Reshaping a minibinder against a nucleotidyltransferase domain protein

Our target is a polymerase beta nucleotidyltransferase domain-containing protein from Gammaproteobacteria, with this sequence: MSATVSQQLAKFLTADPGVRLAILFGSAAGKEPLRVDSDVDIAVARAGPLGAADKLALMDALAGITGRPVDVVDLLTAGEPLRGEILTKGHRLVVRDKALLARLMSRHMCDVADFLPIRNRILEQRRRQANLPQIASTTRNPK

We begin from this 64-residue minibinder: QMSIREQFLAARRILIRAYRRNGASRESFKRMLRQIVREFPGLRRYYDFFAEFFEVLIDALEER

Here is the predicted structure of the unmutated complex.
Amino acid sequence: MSATVSQQLAKFLTADPGVRLAILFGSAAGKEPLRVDSDVDIAVARAGPLGAADKLALMDALAGITGRPVDVVDLLTAGEPLRGEILTKGHRLVVRDKALLARLMSRHMCDVADFLPIRNRILEQRRRQANLPQIASTTRNPK
Amino acid sequence: QMSIREQFLAARRILIRAYRRNGASRESFKRMLRQIVREFPGLRRYYDFFAEFFEVLIDALEER
């Protein structure tokens, strides 16, 4: 997605004082040009859960900026693996609450670490029946 | 043998404590991260994530 559109998204979301974090993710956050039929994905964190009306209002306003449909995800309630994608591969538009971002990143790492022993045990059982590759590691976002 | 979770939490504690005591520069921070990954080899796969996480954490602490 163009740097100009990203800057306009960041300006609009920064103007909303209730937005603690806003992160562009999915194909729009990648380095390749967006396909013509791709939606834009944005994760938003406010003080509490996003209501349906809040989500719809954000989707409508942000679509006016991007010229494309925008999906809005509530970052506070997002689960893995979606949360990991947002935090590790996303492009940060608004970071008003850096302590919250740090807490979410710490929670993500702890959840991944807690899950690895269970996944390794399942893969070990399957490997005794067939030879399967190890669990792929999560790659970090580029700087 | 420490789990990945235990290694991460220990590394986080060490970095926060070192920052609070010394106000570590960006250069000493990079050196400390390399030392931590040697001490906690399970974190090597997550080095870039952990480095970015700690930069965010430092920024949060500086804005108090």

Every structure and binding effect here is a model's prediction, and none should be taken as an experimental finding.

The site is mostly helical. Along it the target presents Lys98, a largely nonpolar stretch that includes Ala102, Met105, Met109 and Cys110, and then Asp114, with Arg92 on a nearby strand. The binder's first helix lies over the Cys110 end, its third helix runs toward Lys98, and one of its loops reaches Met109. Each mutant is made from the best design so far, which I call the incumbent, and is compared with it.

We start with lysine in place of Arg5 and arginine in place of Phe49 on the binder. Basically, the pair pushes predicted binding far downward, and the model cannot place the mutant with confidence. In the incumbent, Arg5 lies against the target's Cys110 and forms a salt bridge with Asp114, while Phe49 nestles among the target's Thr88, Met105, His108 and Met109. Lysine keeps the charge but has shorter reach, and arginine brings a charge into mostly nonpolar surroundings. Either could be responsible.

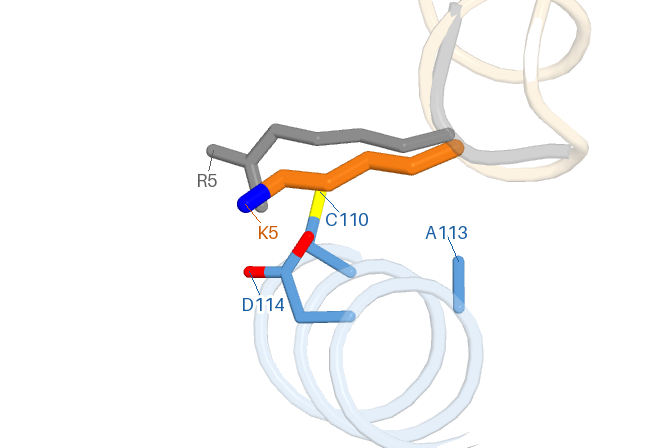
Lysine in place of Arg5, laid onto the incumbent's pose near the target's Cys110, Ala113 and Asp114, with the old side chain gray, the new one orange and target residues blue. Throughout, dashed lines are the polar contacts of just the one model drawn; some don't hold up in repeat predictions, and the text doesn't count them.

Next come leucine in place of Val56 and glutamine in place of Glu63, both in the third helix. Per the model, binding moves downward relative to the incumbent. Valine touches the target's Leu101, Ala102 and Met105, whereas leucine keeps Leu101, picks up Lys98 and lets the others go. Glutamine gives up the glutamate's salt bridge to the target's Lys98. The binder's Asp59 takes over that pairing, but its Glu52 rests less closely on the target's Arg92. The replacement bridge apparently does not cover the losses.

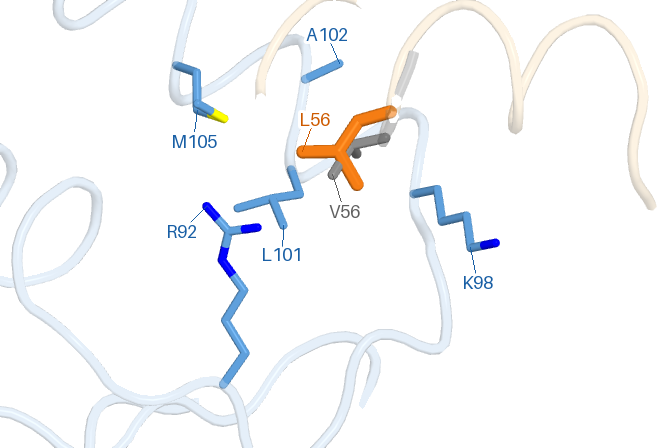
Leucine in place of Val56, with the target's Arg92, Lys98, Leu101, Ala102 and Met105.

Now consider tyrosine in place of Glu52 and tryptophan in place of Phe53. The predicted outcome is a large loss of binding, with no reliable pose. Glu52 ordinarily pairs with the target's Arg92 and leans on Met105, and Phe53 covers the target's Ala102, Met105 and Ser106. The mutant removes a complementary charge and enlarges neighboring side chains, so lost attraction and crowding are both plausible.

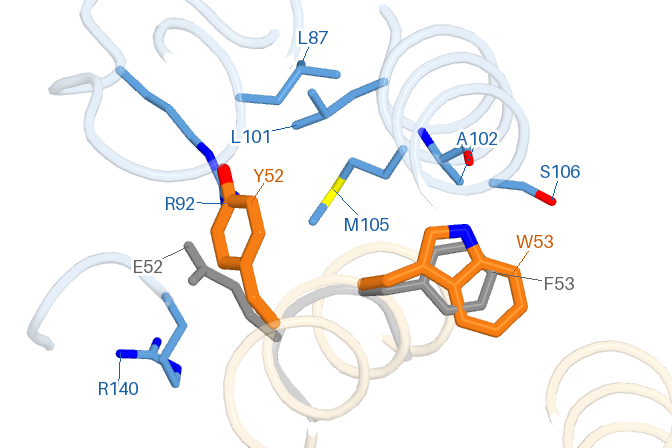
Tyrosine in place of Glu52 and tryptophan in place of Phe53, laid onto the incumbent's pose by the target's Leu87, Arg92, Leu101, Ala102, Met105, Ser106 and Arg140.

The next mutant has tyrosine in place of Arg5 and glutamate in place of Asp48. Basically, this sends computed binding sharply downward and leaves its placement uncertain. Asp48, in the third helix, has no lasting contact with the target, and glutamate preserves its charge. Suspicion therefore leans toward the tyrosine, which cannot form a salt bridge with the target's Asp114, though the mutations are not tested apart.

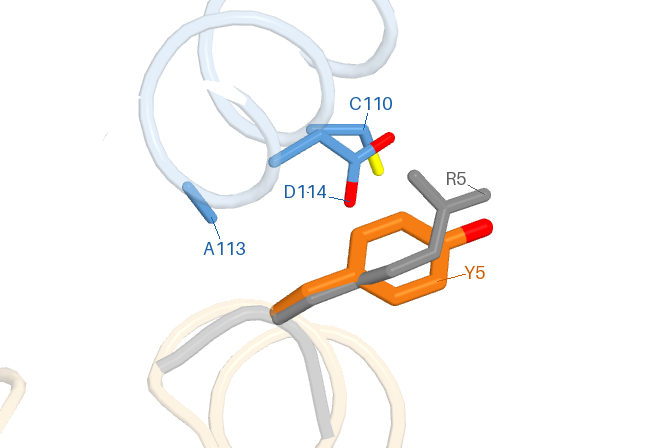
Tyrosine in place of Arg5, overlaid on the incumbent's pose beside the target's Cys110, Ala113 and Asp114.

Then we have phenylalanine in place of Leu9 and phenylalanine in place of Asp59. Per the model, binding falls far below the incumbent's, and no dependable complex emerges. Leu9, in the first helix, only grazes the target's Cys110, and Asp59 lies against the target's Lys98. Rings at these margins may not fit, and the second mutation also takes a negative charge away from the lysine.

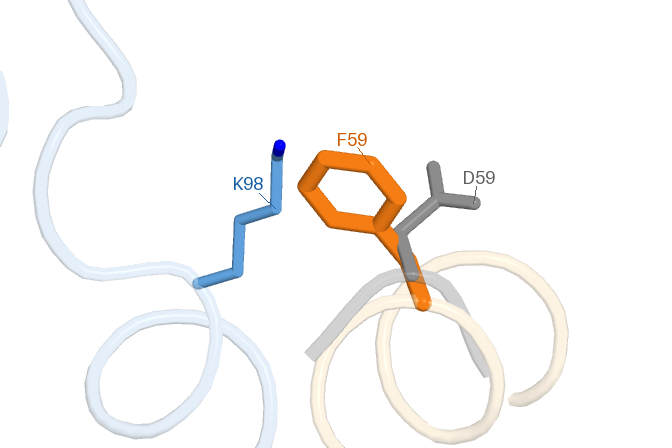
Phenylalanine in place of Asp59, set on the incumbent's pose next to the target's Lys98.

Take isoleucine in place of Arg5 with tyrosine in place of Phe49. The outcome is a steep predicted loss of binding, again without a trustworthy pose. Isoleucine offers the target's Asp114 neither charge nor hydrogen bond. Tyrosine keeps the ring that sits by the target's Met105 and Met109 but adds a hydroxyl, which needs room and a polar partner. We cannot apportion the damage.

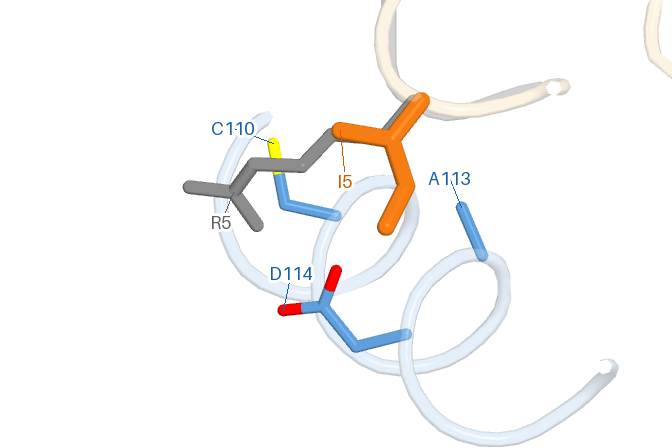
Isoleucine in place of Arg5, superimposed on the incumbent's pose with the target's Cys110, Ala113 and Asp114.

Within the first helix, we now put tyrosine in place of Arg5 and tyrosine in place of Leu9. Basically, these drive modelled binding a long way down, and the binder finds no convincing position. The arginine's bridge to the target's Asp114 is no longer possible, and both rings would have to fit near Cys110. Every replacement of Arg5 has come with a heavy predicted loss, which suggests that arginine itself matters, although each had a companion mutation.

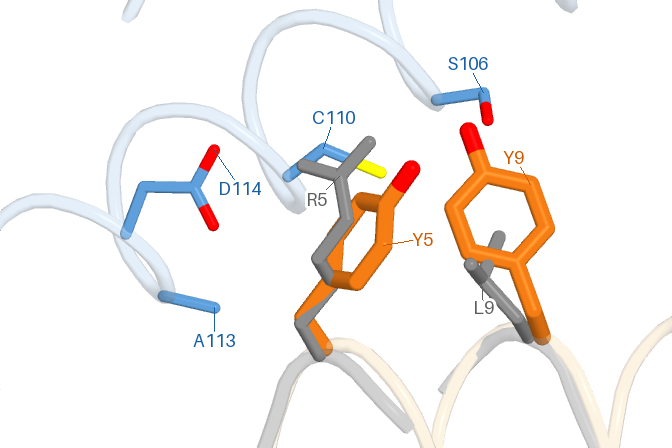
Tyrosines in place of Arg5 and Leu9, laid onto the incumbent's pose near the target's Ser106, Cys110, Ala113 and Asp114.

Next are leucine in place of Ile4, in the first helix, and phenylalanine in place of Tyr46, in the loop. Per the model, binding moves upward, and this mutant becomes the incumbent. Isoleucine touches the target's Ala113, and leucine reaches Met109 as well. Tyrosine rests on the target's Met109, and phenylalanine extends that contact to Val112 and Leu116. Without its hydroxyl, the ring presumably settles more easily onto this nonpolar patch. Both mutations broaden the hydrophobic contact, so they share the credit and both go forward.

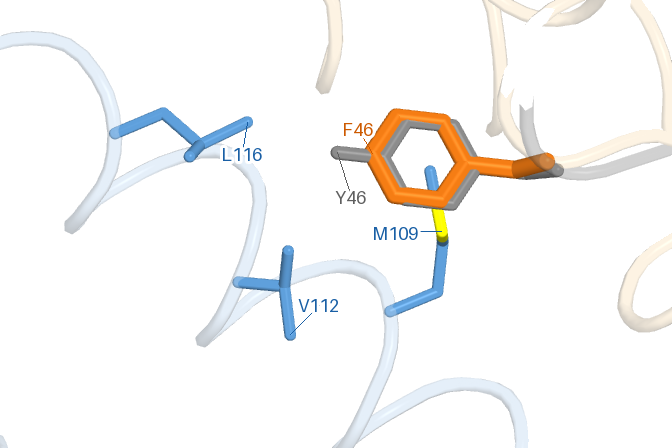
Phenylalanine in place of Tyr46, with the target's Met109, Val112 and Leu116.

On that background comes arginine in place of Gln7, in the first helix. The computed outcome is a large loss of binding. Neither side chain holds a contact with the target. Nearby, the binder's Leu4 leaves the target's Met109 and touches Leu116, which hints at an indirect disturbance, but the contacts do not explain so large a drop.

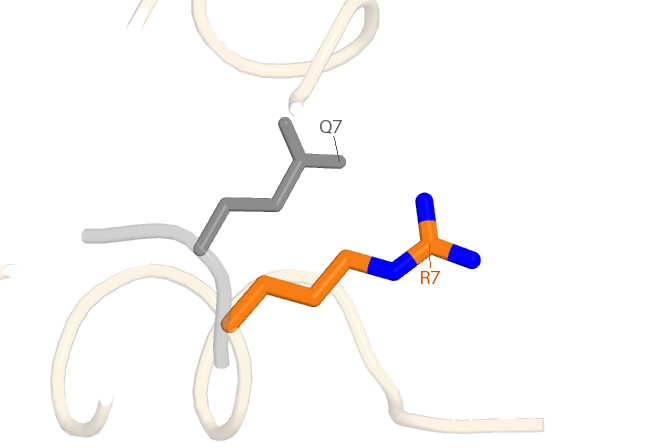
Arginine in place of Gln7, with no target residue close enough to draw.

Now we try tryptophan in place of Leu4 and histidine in place of Phe53. Basically, the combination pushes predicted binding far downward, with the binding arrangement unresolved. Tryptophan may be too bulky where leucine fits against the target's Met109 and Ala113. Histidine is smaller and more polar than phenylalanine, and probably a poorer cover for the target's Ala102 and Met105.

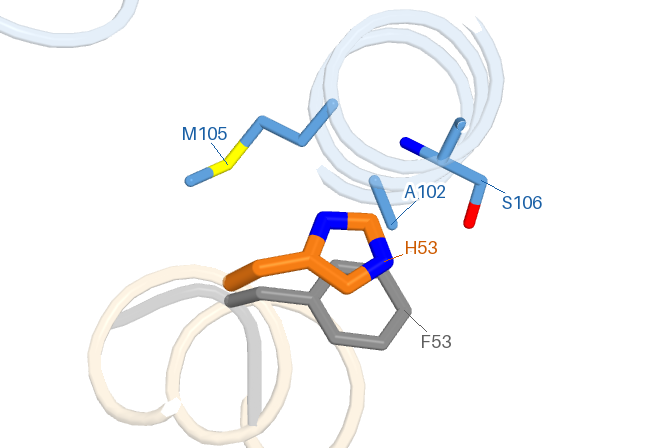
Histidine in place of Phe53, overlaid on the incumbent's pose by the target's Ala102, Met105 and Ser106.

Another mutant carries leucine in place of Phe8 and leucine in place of Glu63. Per the model, binding moves down from the incumbent's. Phe8, in the first helix, spans the target's Ser106, Met109 and Cys110, and the smaller leucine misses Ser106. Leucine at 63 loses hold of the target's Lys98 altogether. The whole binder shifts: Leu4 trades the target's Met109 for Leu116, Leu9 settles on Cys110, and Phe46 leaves Met109 and Val112 while gaining Asn120. Weakening widely separated anchors may be what lets it slide.

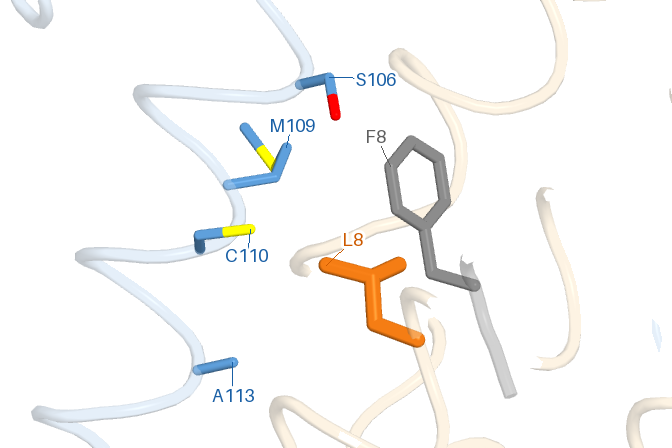
Leucine in place of Phe8, with the target's Ser106, Met109, Cys110 and Ala113.

Here is leucine in place of Ala60, in the third helix. The outcome is a major loss of predicted binding. Leucine touches the target's Lys98 and Ala99 just as alanine does, but the binder's Val56 comes away from the target's Met105. The likely reading is that the helices approach closely here, and a larger side chain wedges them apart.

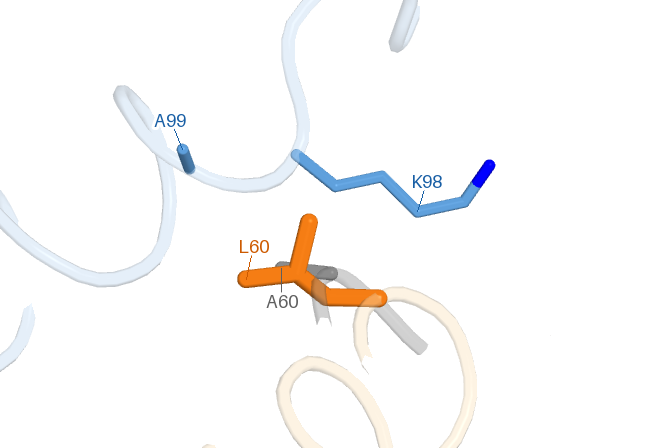
Leucine in place of Ala60, beside the target's Lys98 and Ala99.

Back on the first helix, we have glutamate in place of Arg12. Basically, it pushes expected binding downward. Arginine forms a hydrogen bond with the target's Ser106, which the shorter, oppositely charged glutamate only brushes. The binder's Leu9 moves onto the target's Cys110, but that seems too little to make up for the bond.

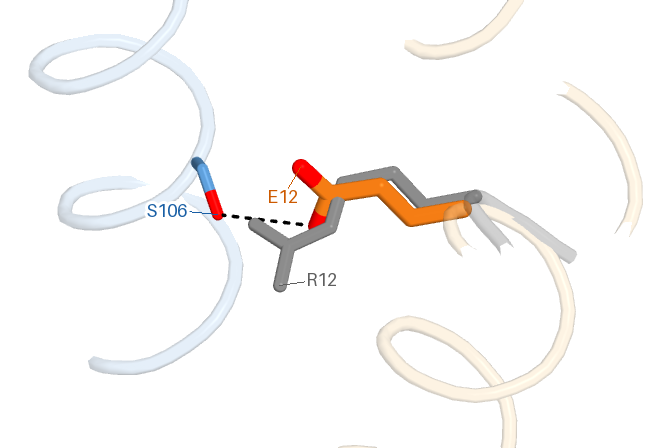
Glutamate in place of Arg12, near the target's Ser106.

Next is aspartate in place of Glu52. Per the model, binding rises above the incumbent's, and we carry this mutation forward. Aspartate keeps both the salt bridge to the target's Arg92 and the contact with Met105, though it no longer lies along the arginine. A shorter, less flexible side chain may make the same charge pair at lower cost, but the contacts alone do not establish why it does better.

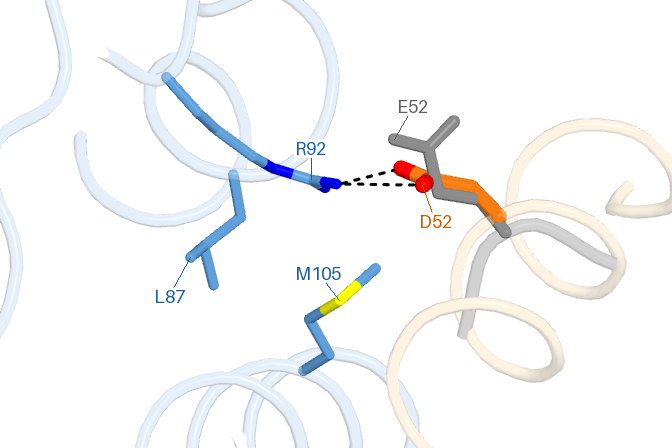
Aspartate in place of Glu52, with the target's Leu87, Arg92 and Met105.

At the binder's amino terminus, we put serine in place of Gln1. The predicted outcome is no real change in binding. Neither residue engages the target steadily, and an exposed chain end often tolerates a swap between polar side chains. The incumbent stays.

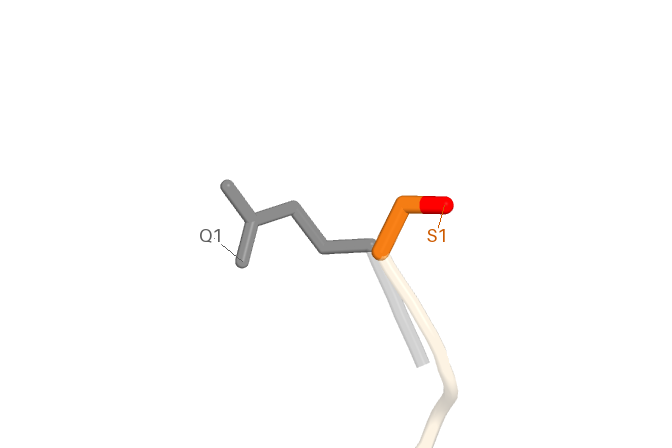
Serine in place of Gln1, with no target residue near enough to show.

Then come leucine in place of Met32, in the second helix, and leucine in place of Phe50, in the third. Basically, the pair pushes computed binding upward, giving us a new incumbent. Neither position has a stable contact with the target before or after, so the interface offers no explanation. The leucines might improve the binder's own packing, but that is conjecture, and neither can be credited alone.

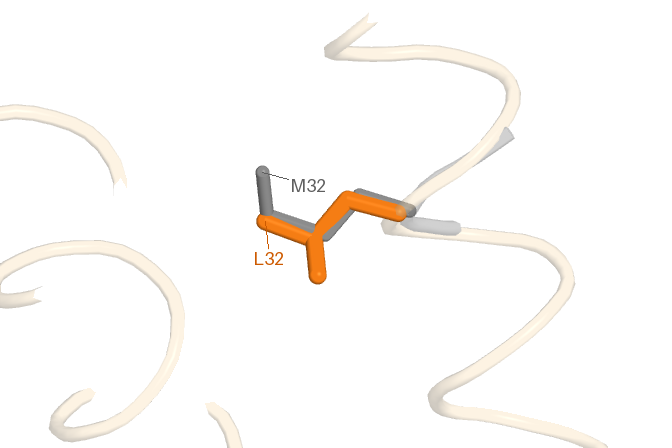
Leucine in place of Met32, with no target residue within drawing range.

Now take tyrosine in place of Phe53 and lysine in place of Glu62. Per the model, binding moves neither up nor down to any real degree, and the incumbent stands. Tyrosine covers the target's Ala102, Met105 and Ser106 as phenylalanine does, and position 62 stays clear of the target with either charge. The binder's Leu4 slips off the target's Met109. There appears to be room for a hydroxyl at 53, with no evident benefit.

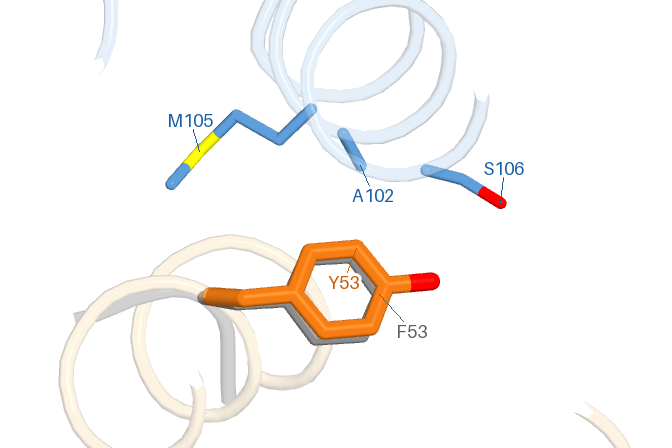
Tyrosine in place of Phe53, with the target's Ala102, Met105 and Ser106.

The best design overall therefore has leucine in place of Ile4, Met32 and Phe50, phenylalanine in place of Tyr46, and aspartate in place of Glu52. It is predicted to bind far better than the starting design, through a confidently modelled interface.

Its sequence is: QMSLREQFLAARRILIRAYRRNGASRESFKRLLRQIVREFPGLRRFYDFLADFFEVLIDALEER

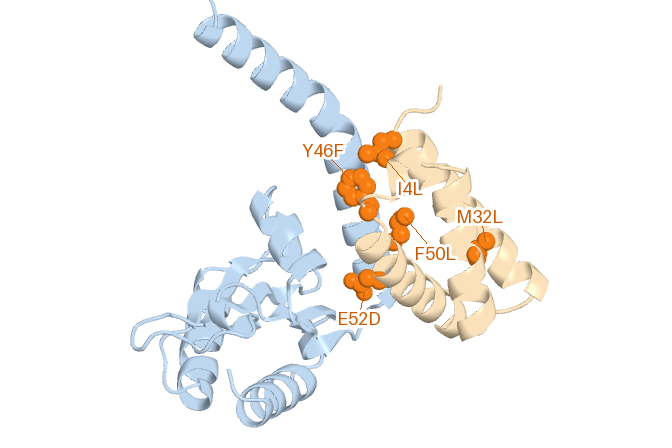
The final complex, with the target pale blue, the binder pale orange and the side chains that differ from the start as orange spheres.

So what does this target want from a binder? The predictions favor a closely fitted hydrophobic center, with the binder's Phe8, Phe49, Phe53 and Val56 covering the target from Leu101 to Cys110, and tyrosine apparently tolerated at 53. They favor extending that cover with Leu4 and Phe46 over the target's Met109, Val112, Ala113 and Leu116, and keeping position 60 as small as alanine. Around the center they favor matched polar partners: Arg5 for the target's Asp114, Arg12 for Ser106, an acid at 52 for Arg92, preferably aspartate, and Asp59 and Glu63 beside Lys98. Away from the interface, they favor the leucines at 32 and 50 as a pair.

The predictions argue against leucine at 60, glutamate at 12 and arginine at 7, each tested alone. Less certainly, since the evidence comes from paired mutations, they argue against replacing Arg5, removing the acids that face the target's basic residues, shrinking Phe8, adding charge or polarity at 49, and putting large rings at 4 or 9.